# Changing a minibinder against the chromophore lyase CpcT/CpeT

The target is the chromophore lyase CpcT/CpeT from Prochlorococcus, or possibly one domain of it.

Target sequence: MKKKPTLEFAKIVSGVFSNKEQALNNPKKFAHIQIHIRPLFFKTYNCFAFYSEQRYQHDIWNPYRQSINKLSQEEEIFIFSNYKIEDKERFTGGALDISLLDKISKYKLYKKPGCSMYFKETNPGNFLGTIESGCKCFIEYGSDKTYVKSKVTVNKNILISEDSGYAIETDKKVWGSEFGPLIFKKIINFDCFINEYWK

The binder is a helical miniprotein of 82 residues.

Starting design: HLTPEEKKEIQKLADEFEKEVKKRLEKLAKKKGKEVTSNELAKVAIKLMKKYRKKLPSEELNRKFLLKADRIVVQIMLELMR

The site on the target includes Arg38, Phe41 and Lys43, the stretch from Leu96 to Asp102, and the C-terminal segment from Ile187 to Lys199. The binder meets it with helices 2 and 3.

All structures and outcomes here are computed predictions, with no affinity measurements behind them. Each mutant is made from the best design so far and compared with it. Changes are always in the binder, and the residues they contact are the target's.

## R82Q

Arg82 ends the binder and has no steady contact with the target. What does glutamine do here?

Prediction: Binding is about the same in the model, and the change is not kept. Gln82 also makes no lasting contact, so this terminal charge seems to matter little.

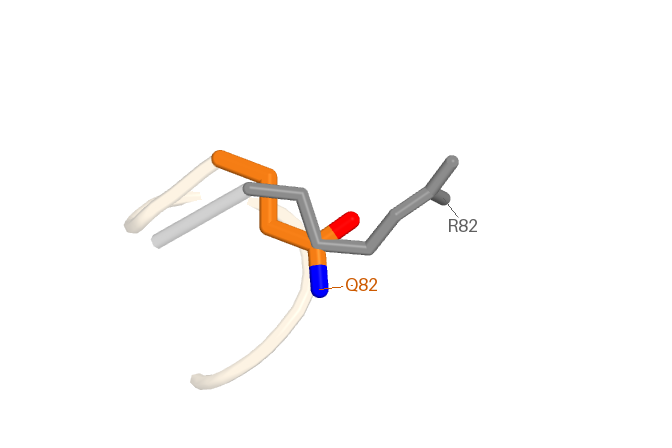
R82Q is shown with the old side chain in gray and the new in orange, while target residues, blue in these close-ups, are too distant to be drawn. In every panel, a dashed line is a polar contact in that particular model; the text follows the consensus of the predictions, so the two can differ.

## K27A

Lys27, in helix 1, makes no stable contact with the target. How does alanine compare?

Prediction: Predicted affinity is essentially unchanged, so the starting design stays. Ala27 is also off the interface, which probably explains the indifference.

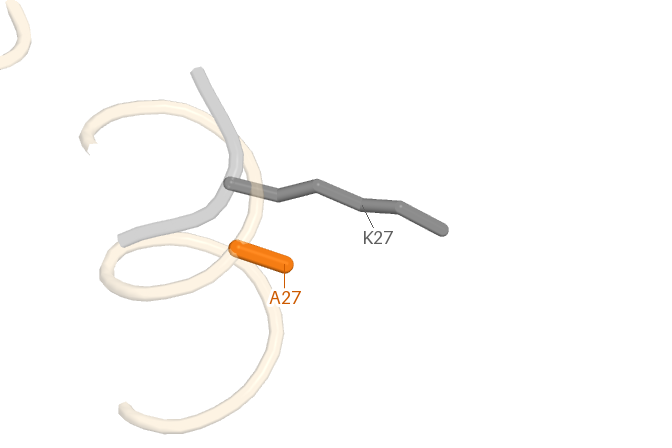
K27A is shown with no target residue near enough to draw.

## A42V, L66Y and M77I

Ala42 in helix 2 grazes the target's Asn189 and Cys192. In helix 3, Leu66 rests on Phe41 and Met77 on Ile188. What follows from valine, tyrosine and isoleucine in their places?

Prediction: The mutant is far less likely to bind, by the model, and is discarded. No reliable bound arrangement emerges, so there are no new contacts to read. Added bulk or branching may crowd the interface, but no single change can be blamed.

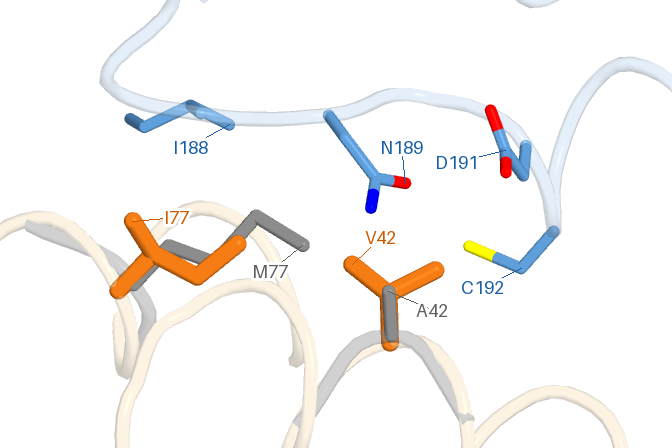
M77I and A42V are laid onto the earlier design's pose beside target Ile188, Asn189, Asp191 and Cys192.

## M49Q and R53I

In helix 2, Met49 lies against the target's Phe193 and Glu196. Arg53 forms a salt bridge with Glu196 and touches the like-charged Lys199. How do glutamine and isoleucine fare?

Prediction: Predicted binding is weaker, and neither change is kept. Gln49 only brushes Cys192 and Phe193, and Ile53 hardly reaches Glu196 or Lys199. Binder Ala42 settles onto Cys192, but that apparently cannot replace the lost packing and charge pairing.

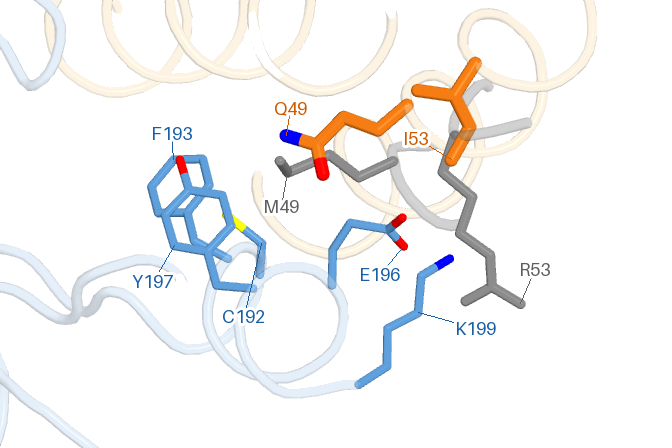
M49Q and R53I are shown with target Cys192, Phe193, Glu196, Tyr197 and Lys199.

## K7E and K50R

Lys7 in helix 1 has no steady target contact, and Lys50 in helix 2 only just reaches Glu196. What happens with glutamate and arginine, respectively?

Prediction: This mutant outperforms in silico and becomes the best design so far. Arg50 forms a salt bridge with Glu196, despite Lys199 nearby, while Glu7 stays off the interface. Binder Ala42 takes over from Ala45 on Cys192, and binder Asn39 loses its hydrogen bond to Asn189. Arginine's long reach to the acid is a plausible cause, though the two changes are not separated.

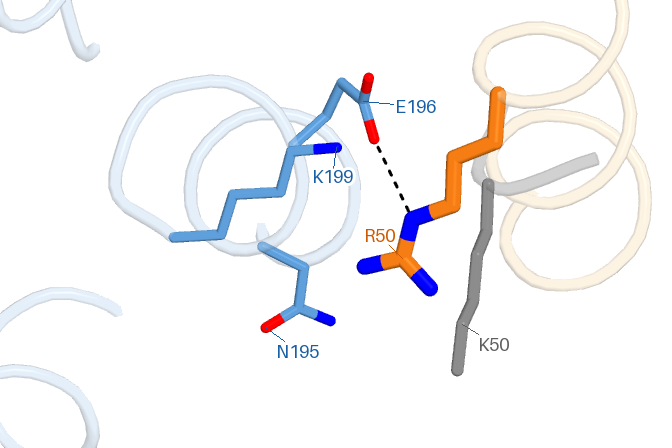
K50R is shown with target Asn195, Glu196 and Lys199.

## H1E, R71N and M77E

His1 has no lasting target contact. In helix 3, Arg71 lies against Asp97 and forms a salt bridge with it, and Met77 touches Ile188. What is the effect of glutamates at 1 and 77 with asparagine at 71?

Prediction: Predicted affinity decreases, and the mutant is set aside. Glu1 remains uninvolved, and Asn71 only skims Asp97, Ile98 and Ser99. Glu77 still meets Ile188, but a charge against a hydrophobic side chain may be costly. The share of each change is unknown.

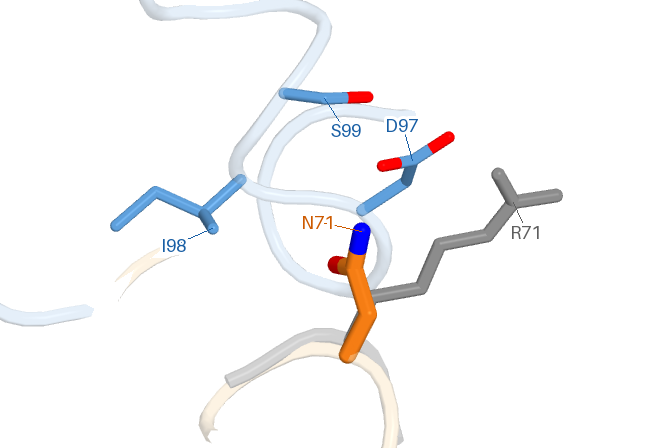
R71N is shown with target Asp97, Ile98 and Ser99.

## N39D, R53M and D70E

In helix 2, Asn39 now grazes the target's Asn189, and Arg53 pairs with Glu196. Asp70 in helix 3 forms a salt bridge with Arg38, hydrogen-bonds to Tyr197 and sits against Ile98 and Phe193. How does the design respond to aspartate, methionine and glutamate, in that order?

Prediction: The mutant is a much poorer predicted binder and is dropped. Asp39 is only marginally near Lys156 and Asn189, and Met53 touches Glu196 without pairing charges. Glu70 keeps its polar partners but packs against Tyr197 in place of Ile98. Salt bridges from binder Glu59 to target Lys43 and binder Lys64 to target Asp102 disappear, suggesting a wider disturbance.

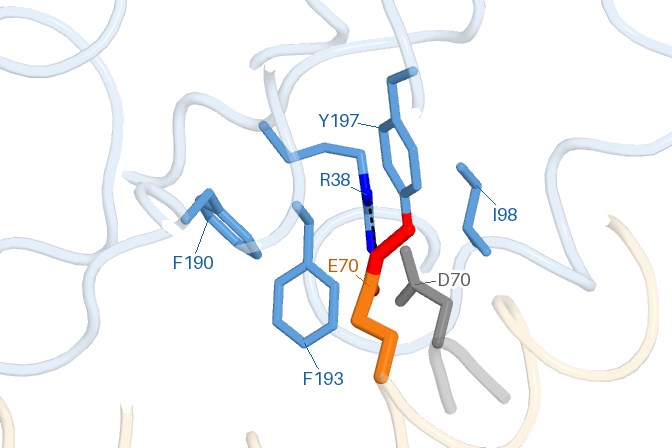
D70E is shown with target Arg38, Ile98, Phe190, Phe193 and Tyr197.

## R50E, L66M and L67K

Arg50 pairs with the target's Glu196. Leu66 touches Phe41, and its helix 3 neighbor Leu67 meets Phe41, Ile98 and Asp102. What do glutamate, methionine and lysine do at these positions?

Prediction: The mutant underperforms in silico, and none of it is carried forward. Glu50 loses the salt bridge, while Met66 extends from Phe41 to Glu196 and Tyr197. Lys67 pairs with Asp102, but binder Arg63 and Lys64 stop doing so. The charge reversal and the new charge beside Phe41 and Ile98 are both possible causes.

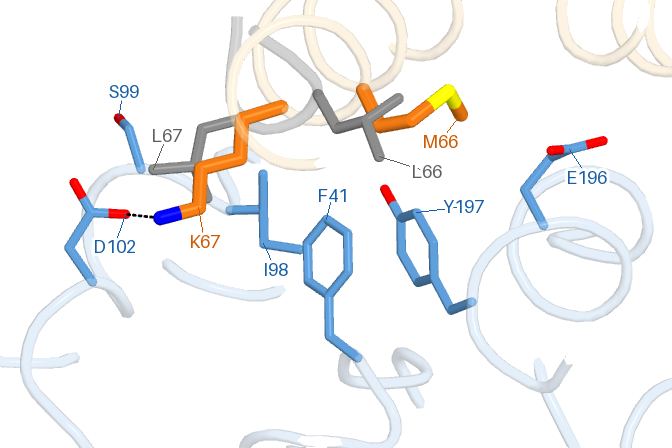
L67K and L66M are shown with target Phe41, Ile98, Ser99, Asp102, Glu196 and Tyr197.

## R50K, R53M and D70E

Arg50 and Arg53 both pair with the target's Glu196, while Asp70 links Arg38 and Tyr197. What results from lysine at 50, methionine at 53 and glutamate at 70?

Prediction: Predicted binding is far weaker, so the best design so far stands. The binder shifts on the target: Lys50 loses steady contact, Met53 merely rests on Glu196, and binder Arg63 and Lys64 release Asp102. Glu70 keeps Arg38 and Tyr197 but again leaves Ile98. Both mutants containing R53M and D70E fare badly, which implicates that pair without distinguishing its members.

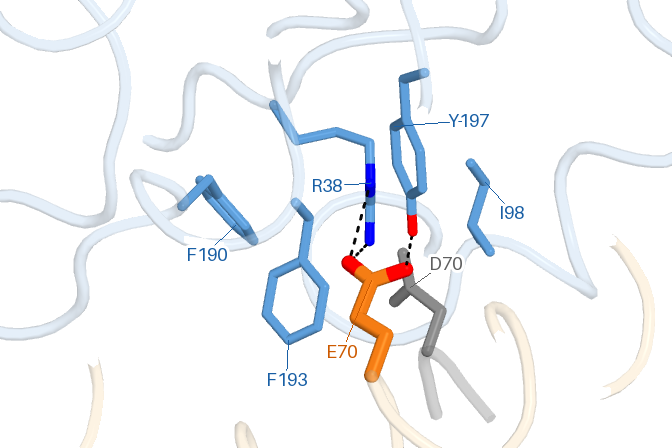
D70E is shown among target Arg38, Ile98, Phe190, Phe193 and Tyr197.

## R71A

Arg71 lies against the target's Asp97 and forms a salt bridge with it. How does alanine compare?

Prediction: Predicted affinity increases, and R71A joins the best design so far. Ala71 still touches Asp97. Binder Arg50 now also packs against Glu196, while binder Met49 leaves Phe193. The salt bridge is evidently dispensable in the model, perhaps because a small, helix-favoring residue fits without having to immobilize a long side chain.

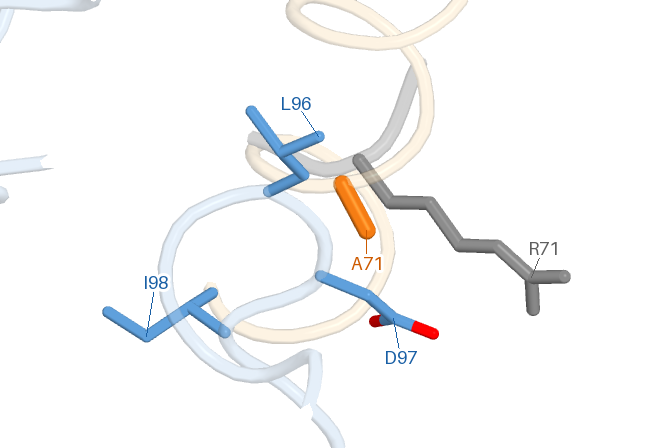
R71A is shown with target Leu96, Asp97 and Ile98.

## R24K, K27A and L66M

Arg24 and Lys27 in helix 1 have no steady target contacts, and Leu66 rests on Phe41. What comes of lysine, alanine and methionine in their places?

Prediction: The mutant is a better predicted binder, and all three changes are kept. Lys24 and Ala27 remain off the interface, Met66 stays on Phe41, and binder Met77 replaces Val74 against Phe193. Flexible methionine may fit the aromatic ring more comfortably. K27A alone was neutral earlier, but L66M is never tested by itself, so its role is uncertain.

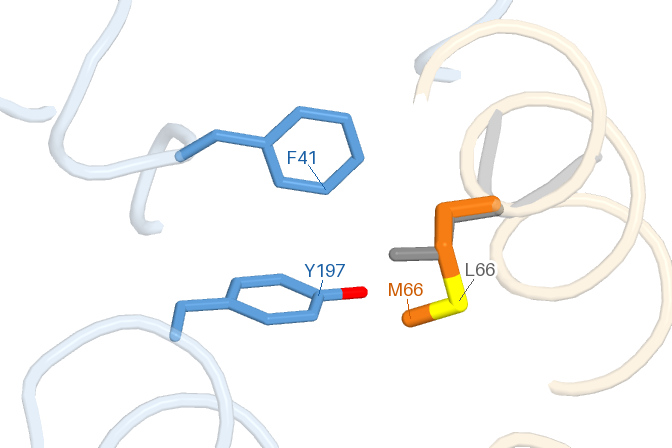
L66M is shown with target Phe41 and Tyr197.

## L67F

Leu67 now meets the target's Phe41, Ile98, Ser99 and Asp102. What does phenylalanine do here?

Prediction: Predicted affinity decreases sharply, and leucine stays. Phe67 touches the same residues, so the contacts do not explain the loss. The rigid ring may be the wrong shape for this space.

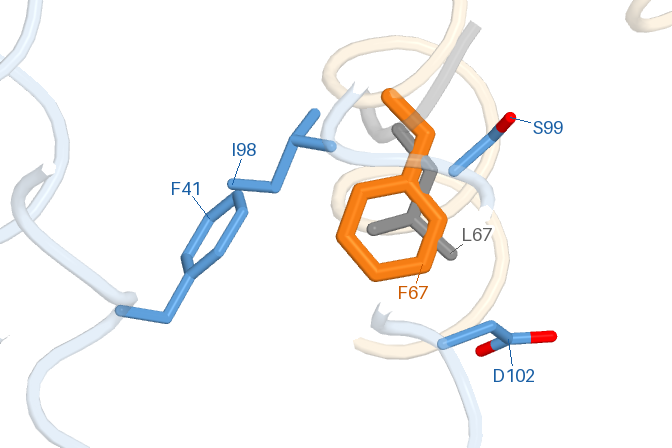
L67F is shown with target Phe41, Ile98, Ser99 and Asp102.

## K43S and M66F

The binder's own Lys43, in helix 2, grazes the target's Cys192, and Met66 lies on Phe41. How do serine and phenylalanine fare?

Prediction: By the model, this mutant is less likely to bind, and it is not kept. Ser43 has no steady contact, while Phe66 touches Phe41 and Glu196. Binder Arg63 loses a hydrogen bond to the Asp102 backbone, and binder Met77 leaves Phe193. The ring may unsettle the helix, consistent with the earlier tyrosine mutant, though neither aromatic is tested alone.

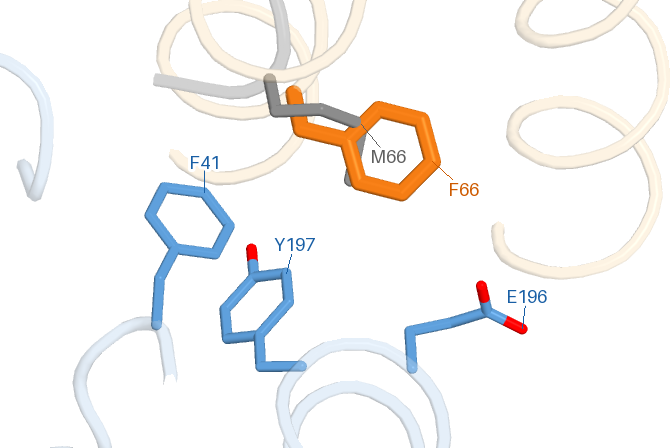
M66F is shown with target Phe41, Glu196 and Tyr197.

## L67V

Leu67 sits among the target's Phe41, Ile98, Ser99 and Asp102. What happens with valine?

Prediction: The mutant underperforms by a wide margin in silico and is discarded. Val67 no longer reaches Asp102, and binder Arg63 loses its bond to that residue's backbone. Binder Ala42 and Ala71 also lose their contacts. With both larger and smaller replacements faring badly, this spot seems to need leucine's size and shape.

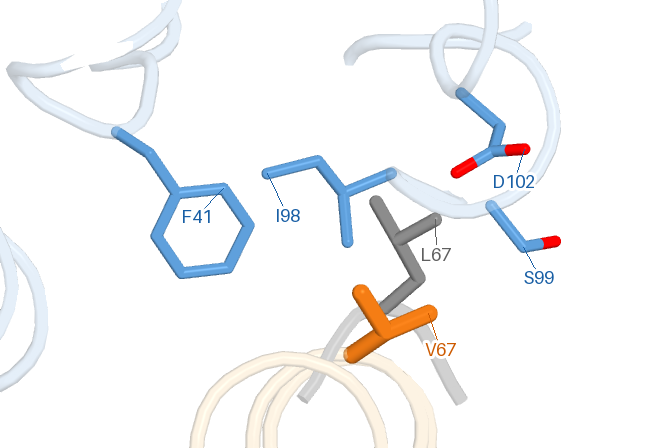
L67V is shown with target Phe41, Ile98, Ser99 and Asp102.

## R50K and M81E

Arg50 packs against and pairs with the target's Glu196, near Lys199. Met81, at the end of helix 3, touches Ile187. What do lysine and glutamate do?

Prediction: Predicted binding is weaker, and both changes are dropped. Lys50 keeps arginine's contacts and Glu81 still meets Ile187, but binder Arg63 loses Phe41 and its hydrogen bond to the Asp102 backbone. An acid against isoleucine may be unfavorable, although lysine could also contribute.

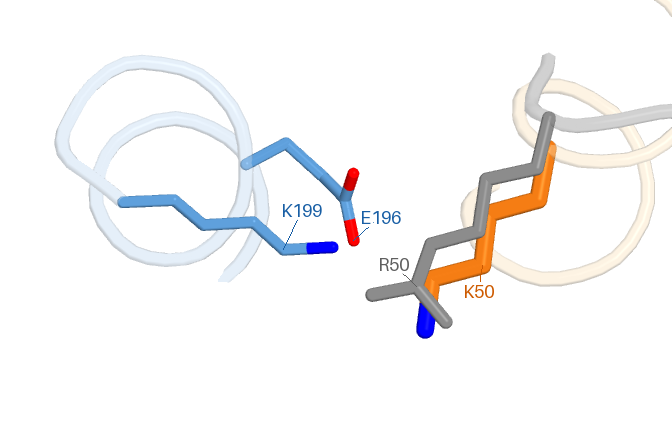
R50K is shown with target Glu196 and Lys199.

## I46R

Ile46 in helix 2 rests on the target's Cys192 and Glu196. How does arginine compare?

Prediction: This is a poorer predicted binder, so isoleucine stays. Arg46 lies against Asn195 instead, forming no salt bridge with Glu196. Binder Met49 gains Cys192 and Phe193, but binder Asn39 and Arg63 lose hydrogen bonds. Compact hydrophobic packing probably suits this position better than another charge.

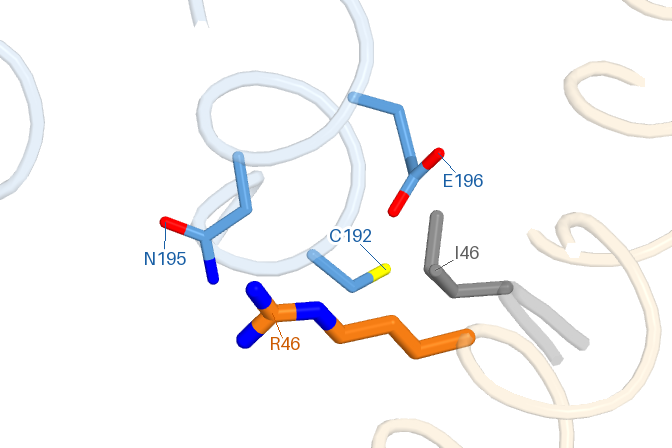
I46R is shown with target Cys192, Asn195 and Glu196.

## The overall best design

The best design carries K7E, R24K, K27A, K50R, L66M and R71A. Its predicted binding is far stronger than the starting design's, and its interface is modelled with confidence.

Final design: HLTPEEEKEIQKLADEFEKEVKKKLEALAKKKGKEVTSNELAKVAIKLMRKYRKKLPSEELNRKFMLKADAIVVQIMLELMR

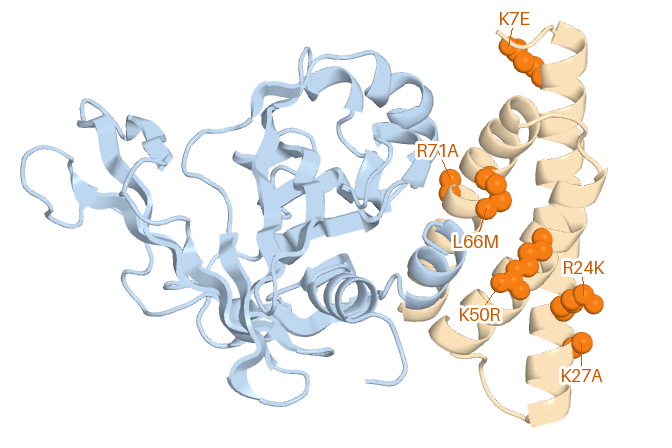
The final complex shows the target in pale blue, the binder in pale orange and the side chains that differ from the start as orange spheres.

## What this target wants from a binder

The predictions favor well-fitted aliphatic side chains along the interface. The clearest single-change evidence supports binder Leu67 against target Phe41 and Ile98, Ile46 against Cys192, and a small alanine at 71 beside Asp97. Methionine suits position 66, and binder Val73, Val74, Met77, Leu78 and Met81 cover target Leu96, Ile187, Ile188 and Phe193.

They also favor keeping the charge pairs around this packing: binder Arg50 and Arg53 with target Glu196, Arg63 and Lys64 with Asp102, Glu59 with Lys43, and the short Asp70 with Arg38. These rest on combined changes or modelled contacts alone.

The predictions disfavor phenylalanine or valine at binder position 67 and arginine at 46. Less certainly, they argue against aromatics at 66, lysine at 67, acids at 50, 77 or 81, and losing Arg53, especially while lengthening Asp70.